# Shaping an antibody Fv against an anti-sigma factor antagonist

The target, an anti-sigma factor antagonist from a Nitrospinota bacterium: MSSSKKARDTLTPLFQANNKAIIVDLSGVSCIDSSGIATLVEGLQWSHSSQNKFRLVSLTPGVKDVFEIARLLTVFEVFDTKEEALVN

The starting Fv: VH: EVQLVESGGGLIQPGGSLRLSCAASGLKLKNYGTSWVRQAPGKGLEWVSVLARDTRPFYAGSVKGRFTISRDNSKNTLYLQMNSLRAEDTAVYYCARLDEEQDDEVWGQGTTVTVSS VL: DIQMTQSPSSLSASVGDRVTITCRASQSNGIFLNWYQQKPGKAPKLLIYAVNYLQSGVPSRFSGSGSGTDFTLTISSLQPEDFATYYCQQPPLEDTETFGPGTKVDIK

Folding the sequences together gives this model.
Amino acid sequence: MSSSKKARDTLTPLFQANNKAIIVDLSGVSCIDSSGIATLVEGLQWSHSSQNKFRLVSLTPGVKDVFEIARLLTVFEVFDTKEEALVN
Amino acid sequence: EVQLVESGGGLIQPGGSLRLSCAASGLKLKNYGTSWVRQAPGKGLEWVSVLARDTRPFYAGSVKGRFTISRDNSKNTLYLQMNSLRAEDTAVYYCARLDEEQDDEVWGQGTTVTVSS
Amino acid sequence: DIQMTQSPSSLSASVGDRVTITCRASQSNGIFLNWYQQKPGKAPKLLIYAVNYLQSGVPSRFSGSGSGTDFTLTISSLQPEDFATYYCQQPPLEDTETFGPGTKVDIK
Repeated sequence: MSSSKKARDTLTPLFQANNKAIIVDLSGVSCIDSSGIATLVEGLQWSHSSQNKFRLVSLTPGVKDVFEIARLLTVFEVFDTKEEALVN
Repeated sequence: EVQLVESGGGLIQPGGSLRLSCAASGLKLKNYGTSWVRQAPGKGLEWVSVLARDTRPFYAGSVKGRFTISRDNSKNTLYLQMNSLRAEDTAVYYCARLDEEQDDEVWGQGTTVTVSS
Repeated sequence: DIQMTQSPSSLSASVGDRVTITCRASQSNGIFLNWYQQKPGKAPKLLIYAVNYLQSGVPSRFSGSGSGTDFTLTISSLQPEDFATYYCQQPPLEDTETFGPGTKVDIK
């Protein structure tokens, strides 16, 4: 099982809950594939449709490189730490 | 002015090797993701390879195992080593720099590779 | 593997026309899709990234939309400089072809 399936299984129930914000900690994720990115994109779409927050924290270098290549660094709200994501 | 200039193309027989170069000026390639994209005569665009700024490479399936992307920071130059060339590798090869933070994308003018007996 | 298709493969249009080009991916990739413009003898130019984000310096007559597997590039009022071939593109996250086959927009 890749990190993408684990991320999808963790995130999907949260989109269905009545949350005002979801903060995803990616510090334990060393690589991500298109399925994992698609799950994160669902979170972004959730944030736009619900006018809630969907924020990513602690992207590892490998994940950050993939986001750069996919031109997603400016599309998501990305922070270095959970504390920074909570304050803004 | 930011420029990318490709070189190293030419005529080669099947099974041969070529190394393409992409020399950059006006920026340091080490700060950016960079890529190679090719276009066969009269055909559409095909991505070939991407090098992340931390030097992690990605390859299209059609070239994996045959092509190697690399960068020499002291020469500010991106390379594509092409081995075991086939007729279907015939194309114009472009290099490009990816920079989402500044919302700019820069392309070279291309270098032509022809693989023919 | 993700396969990209575009429709139509070519079209003829007049200056001032609204032009719509469709791209379909074989698998969902909703926000990743980019659009490129290429004129003969020139390198491609990025127009739209991440489905609907307009690249800096690109005229506002260009727009993108779509989700799931279906995406659209729209030119609201075609200008003489817009006659070109347009490619949709999925970023290269897997060992597959990432560009669509292209749509040629010609002057009528």

Binder residues are marked HC (heavy chain) or LC (light chain), and unmarked residues belong to the target. Numbering runs sequentially along each chain, not by an antibody scheme. All structures and binding effects here come from computation rather than experiment.

The site centers on two helical stretches of the target. At the start, the HC meets acidic Asp65 and Glu68, while the LC covers Ser34, Ile37 and Val41. Both chains reach Ile69 and Arg71. Each mutant is built from, and compared with, the best design so far, called the incumbent.

## The LC loops and the hydrophobic patch

LC F32L raises predicted affinity and becomes the incumbent. In CDR-L1, LC Phe32 lies against Val41 and Leu72, whereas leucine keeps only Val41. Across the interface, HC Arg53 gains a salt bridge to Asp65. The smaller hydrophobic side chain may let the Fv settle differently, since its own contacts do not explain the gain.

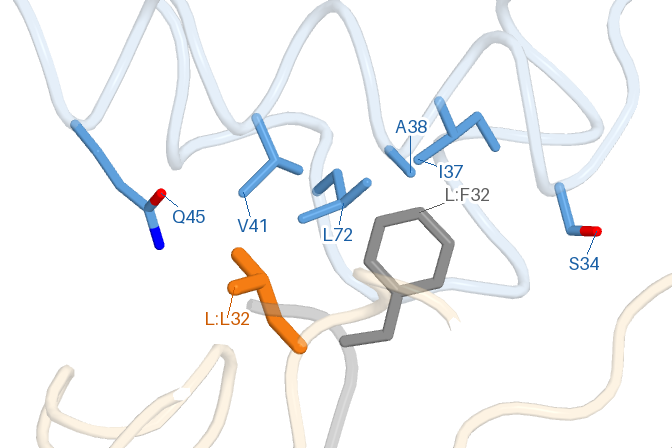
LC F32L near Ile37, Val41 and Leu72, with the old side chain gray, the new one orange and target residues blue. Each close-up shows one of several predicted models, with close polar atoms joined by dashes; the text follows the consensus of the predictions, so the two can differ.

With LC L93E, predicted affinity falls sharply, and the incumbent stays. LC Leu93, in CDR-L3, rests on Ile69 and Ala70. The mutant cannot be placed reliably on the target, so its contacts are unknown, but burying a carboxylate against these nonpolar residues is probably costly.

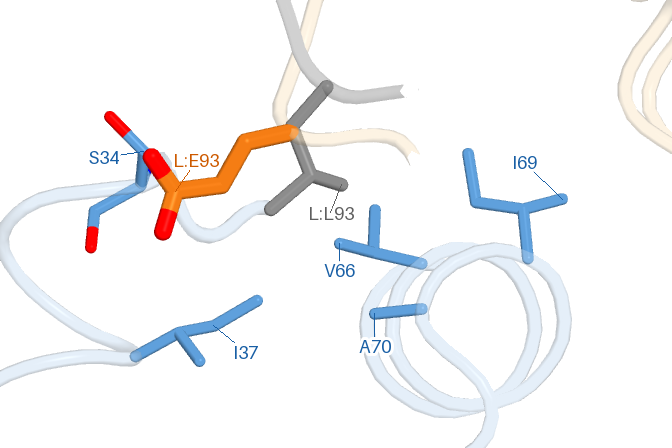
LC L93E overlaid on the earlier design's pose, near Val66, Ile69 and Ala70.

## The HC loops around Asp65 and Arg71

HC R56I with HC E100D gives a better predicted binder, and both substitutions carry forward. In CDR-H2, HC Arg56 hydrogen-bonds to the Gly62 backbone, while isoleucine only grazes Asp65. In CDR-H3, HC Glu100 touches Leu73, while aspartate finds no stable partner. The benefit may be indirect, as HC Asp99 gains a salt bridge to Arg71 and HC Glu101 reaches Thr74. Neither substitution can be credited alone.

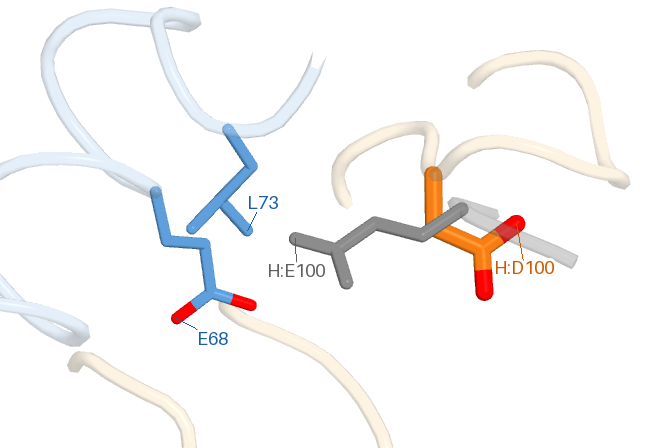
HC E100D beside Glu68 and Leu73.

HC L98N is predicted to bind more weakly and is dropped. This CDR-H3 position trades nonpolar contact with Ile69 for a hydrogen bond to Arg71. Meanwhile HC Asp99 loses its salt bridge to Arg71, and HC Arg53 switches from Glu68 to Asp65. The new hydrogen bond may not repay the cost of stripping water from an amide.

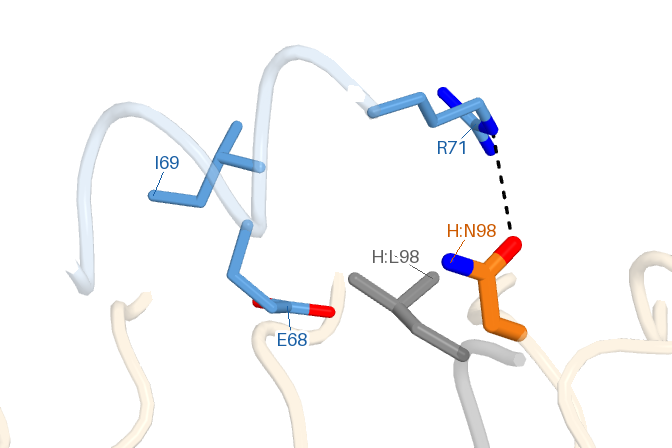
HC L98N among Glu68, Ile69 and Arg71.

## Around Ser34 and Ile69

Combining LC Y49R and LC L93M lowers predicted affinity, so neither is kept. At framework position LC 49, arginine preserves tyrosine's contact with Arg71 and hydrogen bond to Thr74, although LC Leu46 loses Arg71. LC Met93 keeps Val66 but leaves Ile69 for Asp33, Ser34 and Ile37. Either positive charge beside Arg71 or poorer cover of Ile69 could be responsible.

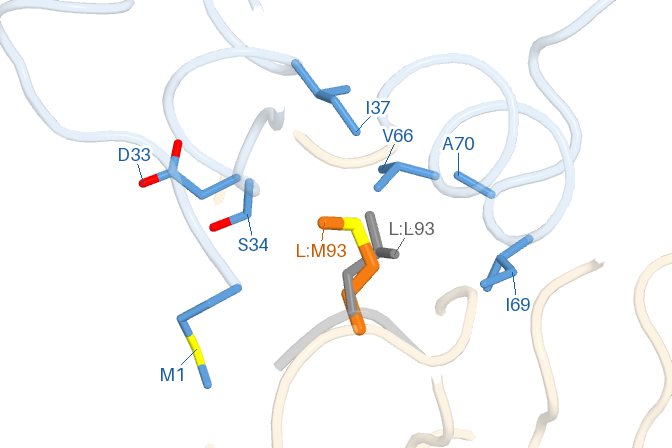
LC L93M with Asp33, Ser34, Ile37, Val66 and Ile69.

The mutant carrying LC G30F and LC E94H is a much poorer predicted binder and is discarded. LC Gly30 sits at the fringe of Ala38 and Val41, and phenylalanine makes no lasting contact there. LC His94 still touches Ser34 but lacks glutamate's hydrogen bond, and LC Leu93 slips off Ile69. Those losses may matter, as may the loss of glycine's backbone freedom.

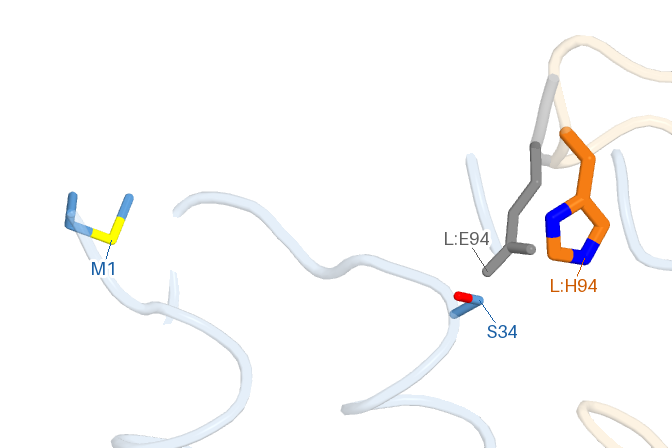
LC E94H near Met1 and Ser34.

Predicted affinity also drops steeply with HC L98E plus LC E94S, leaving the incumbent in place. Where HC Leu98 presses on Ile69, glutamate only skims Ile69 and Arg71, and the salt bridge from HC Asp99 to Arg71 disappears. The short LC Ser94 no longer holds Ser34. A charge beside Ile69 and a missing hydrogen bond are both plausible costs.

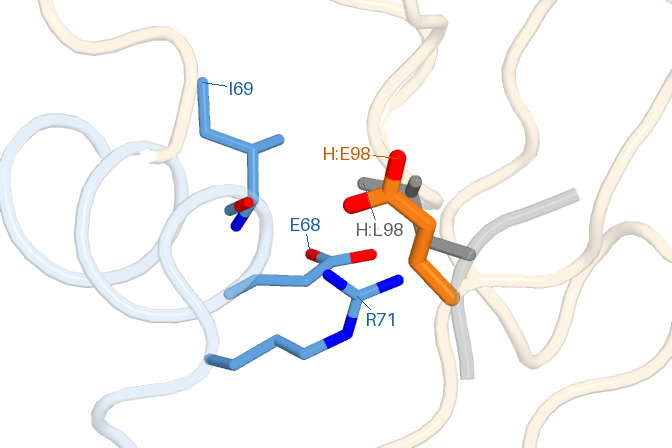
HC L98E next to Glu68, Ile69 and Arg71.

## CDR-H1, CDR-H2 and the acidic face

HC Y32D with HC G33R is predicted to bind far more weakly and is set aside. In CDR-H1, HC Tyr32 brushes Glu68, and HC Gly33 makes a backbone hydrogen bond to it. No dependable model of the mutant complex emerges. Arginine may be too long for this space, or aspartate may repel Glu68.

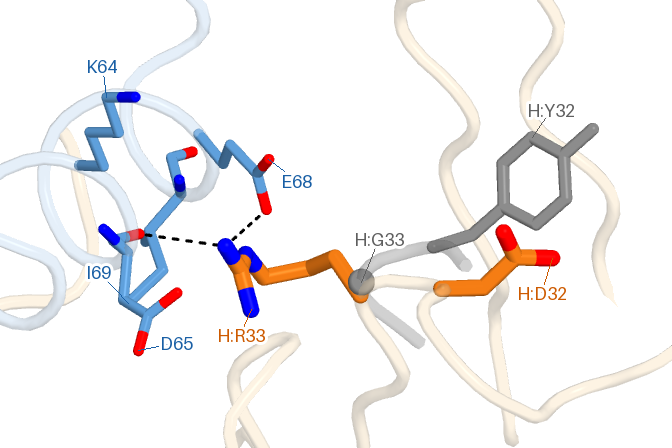
HC Y32D and HC G33R with Lys64, Asp65, Glu68 and Ile69.

HC G33V with HC D54H is predicted to bind more tightly and becomes the incumbent. Valine replaces glycine's backbone hydrogen bond with packing against Glu68. HC Asp54 holds a negative charge close to Asp65, whereas histidine hydrogen-bonds to that residue and leans on Pro61. HC Arg53 also gains a salt bridge to Asp65. Relief of charge repulsion is a likely contributor, though valine's share cannot be separated.

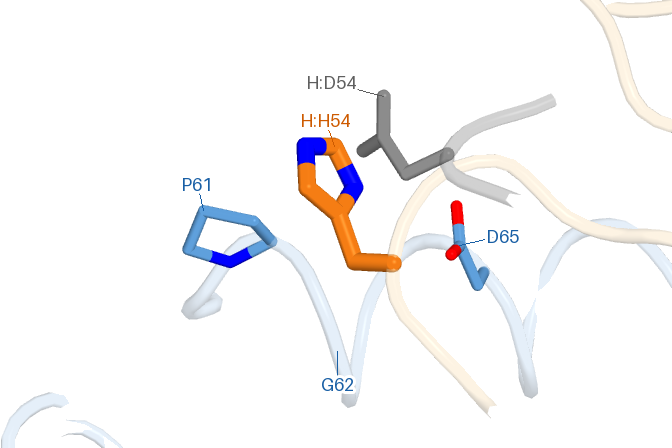
HC D54H beside Pro61, Gly62 and Asp65.

Pairing HC H54K with HC T55H makes a far poorer predicted binder, which is not kept. Lysine loses histidine's hydrogen bonds to Asp65 and scarcely reaches Pro61. HC His55 gives up threonine's contact with Gly62 and backbone hydrogen bond to Asp65, and HC Arg53 loses its bonds to Asp65 too. Loop fit seems to count for more here than added positive charge.

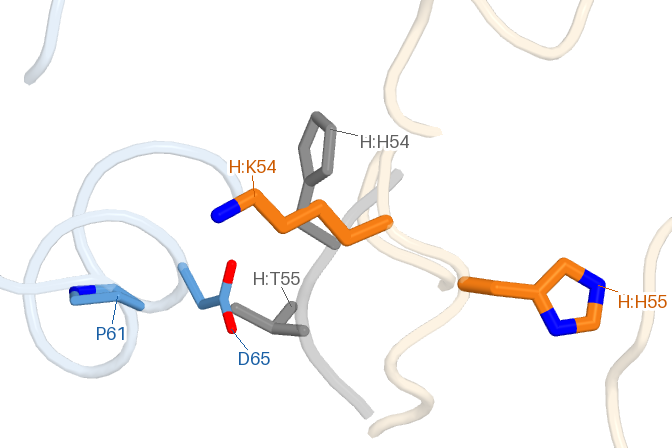
HC H54K and HC T55H near Pro61 and Asp65, with the old binder overlaid on the new pose.

## CDR-H3 and the Arg71 loop

HC L98V leaves predicted affinity about the same, so leucine stays. In this incumbent, HC Leu98 is only loosely in touch with Glu68, Ile69 and Arg71. Valine sits against Arg71, while HC Asp99 and LC Leu46 lose their contacts with it. Set beside asparagine and glutamate, this suggests that nonpolar character matters more here than exact shape.

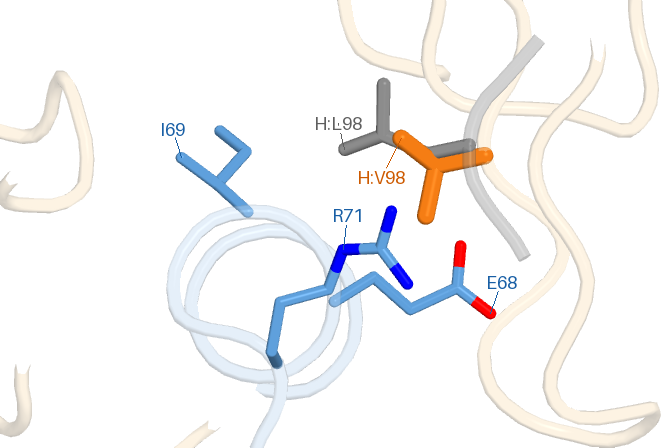
HC L98V among Glu68, Ile69 and Arg71.

With HC D100E and LC L32V, predicted affinity falls, and the incumbent stands. HC Asp100 has no consistent partner, and the longer glutamate reaches Glu68 and Leu73, but HC Asp99 loses its salt bridge to Arg71. LC Val32 retains Leu72 and gives up Val41. An acid nearer Glu68 could hurt, as could valine's shorter reach.

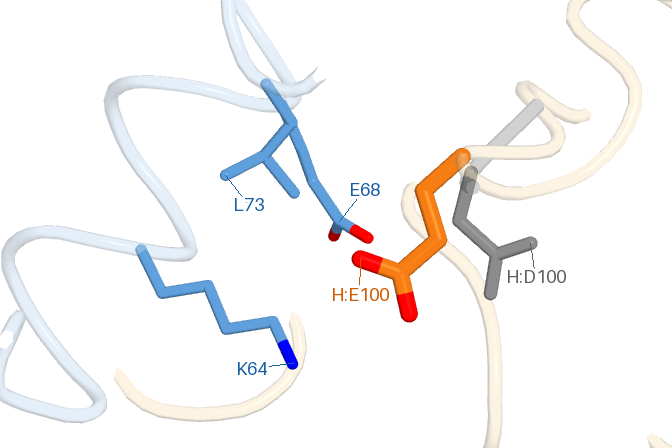
HC D100E near Lys64, Glu68 and Leu73.

With HC D103K and HC E105D, predicted affinity rises, and both join the incumbent. HC Asp103 makes no lasting contact, whereas lysine lies along Thr74 and hydrogen-bonds to it. HC Asp105 preserves glutamate's salt bridge to Arg71. Nearby, HC Asp100 gains a backbone hydrogen bond to Glu68, although HC Asp99 loses Arg71 and ends up near Glu68's like charge. The new Thr74 contact and a less acidic CDR-H3 may outweigh those costs.

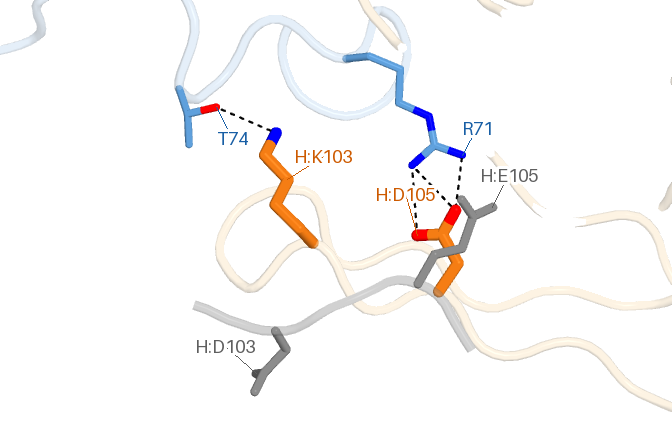
HC D103K and HC E105D with Arg71 and Thr74.

HC D105Y together with LC N34Q is predicted to bind much more weakly, and neither carries forward. Tyrosine replaces the salt bridge to Arg71 with a glancing contact, and HC Asp100 loses its hold on Glu68. At LC 34, in CDR-L1, both amides only just reach Arg71. The lost charge pair is the likeliest cause, though the longer glutamine could also disturb packing between the chains.

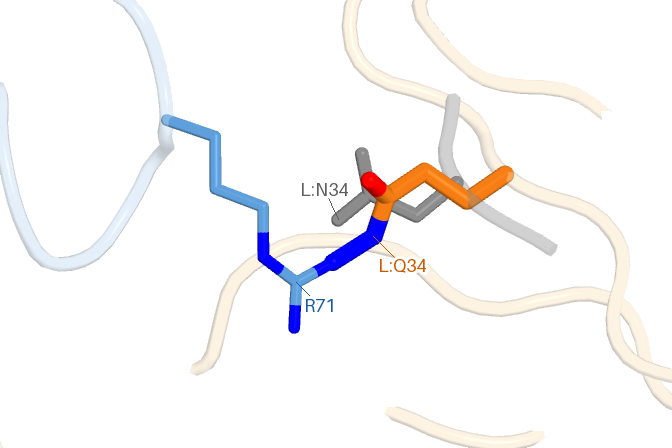
LC N34Q beside Arg71.

Predicted affinity holds roughly level with HC F58L and HC D100V, so the incumbent remains. HC Phe58 rests on Ile69, which leucine does not reliably reach. HC Val100 still touches Glu68 but lacks aspartate's hydrogen bonds, including those to the Leu72 and Leu73 backbone. HC Asp99 is no longer close to Glu68, which may compensate, but the contacts do not fully explain the tolerance.

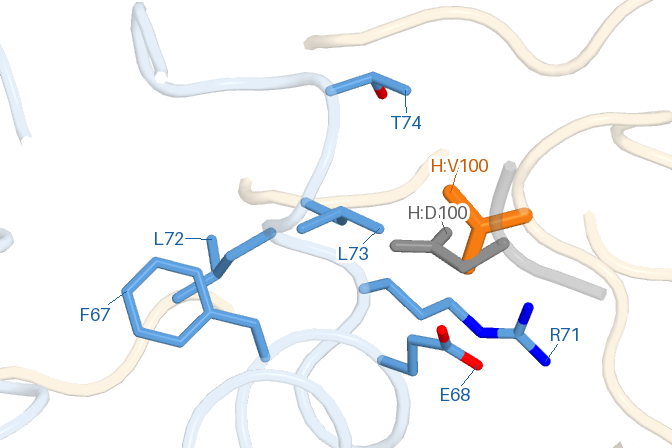
HC D100V with Glu68, Arg71, Leu72 and Leu73.

## CDR-H2 and CDR-L1 along the helices

HC R53G is about as good a predicted binder as the incumbent and does not replace it. Arginine forms salt bridges to Asp65 and Glu68. Glycine loses these but keeps the backbone hydrogen bond to Asp65, and HC His54 gains a hydrogen bond there. The salt bridges apparently add little net benefit, as is common where water competes for the charges.

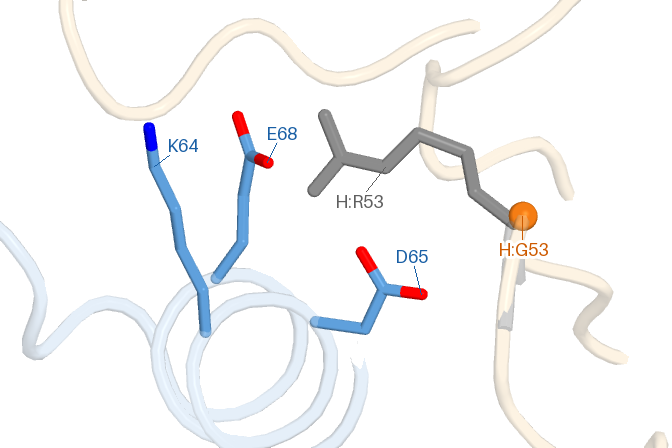
HC R53G near Lys64, Asp65 and Glu68.

HC A52N with LC I31Y brings a large fall in predicted affinity and is dropped. HC Ala52 fits against Asp65, while asparagine only skirts Asp65 and Ile69. Alongside, HC Arg53 loses its bonds to Asp65 and HC His54 leaves Pro61. LC Ile31 covers Ser34, Ile37 and Ala38, whereas tyrosine moves along the helix to Val41, Glu42 and Gln45. Either larger side chain may push its loop out of position.

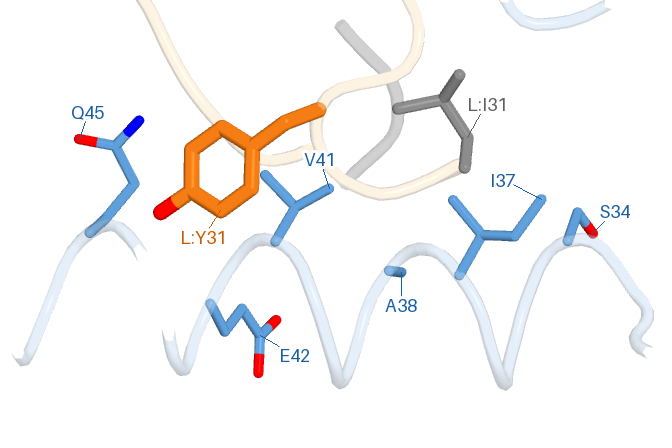
LC I31Y with Ser34, Ile37, Ala38, Val41, Glu42 and Gln45.

## The whole interface

The best design overall carries LC F32L and HC G33V, D54H, R56I, E100D, D103K and E105D. It is predicted to bind far more tightly than the starting Fv, and its interface is modelled with confidence.

Its sequence: VH: EVQLVESGGGLIQPGGSLRLSCAASGLKLKNYVTSWVRQAPGKGLEWVSVLARHTIPFYAGSVKGRFTISRDNSKNTLYLQMNSLRAEDTAVYYCARLDDEQKDDVWGQGTTVTVSS VL: DIQMTQSPSSLSASVGDRVTITCRASQSNGILLNWYQQKPGKAPKLLIYAVNYLQSGVPSRFSGSGSGTDFTLTISSLQPEDFATYYCQQPPLEDTETFGPGTKVDIK

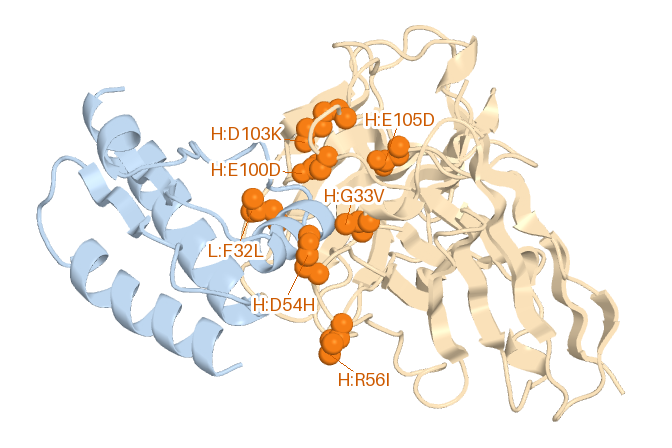
The final complex, with the target pale blue, the binder pale orange and side chains that differ from the start as orange spheres.

Over the target's hydrophobic surface, the predictions favor medium-sized nonpolar side chains: LC Leu93 on Ile69, LC Leu32 on Val41, LC Ile31 on Ile37 and Ala38, and leucine or valine at HC 98. Around Arg71 they favor an acid at HC 105, with LC Leu46 and LC Tyr49 alongside and HC Lys103 reaching Thr74.

At Asp65 and Glu68, they favor close fit and hydrogen bonding, through compact HC Val33 and HC Ala52 and polar HC His54 and HC Thr55. LC Glu94 supplies a hydrogen bond to Ser34. Many of these preferences rest on paired substitutions and remain inferences. HC 53, 58 and 100 appear more forgiving than their contacts suggest.

The predictions argue against an acid at LC 93, polar residues at HC 98, an acid at HC 54 facing Asp65, bulky replacements in the closely fitted loops, and leaving Arg71 without an acidic partner.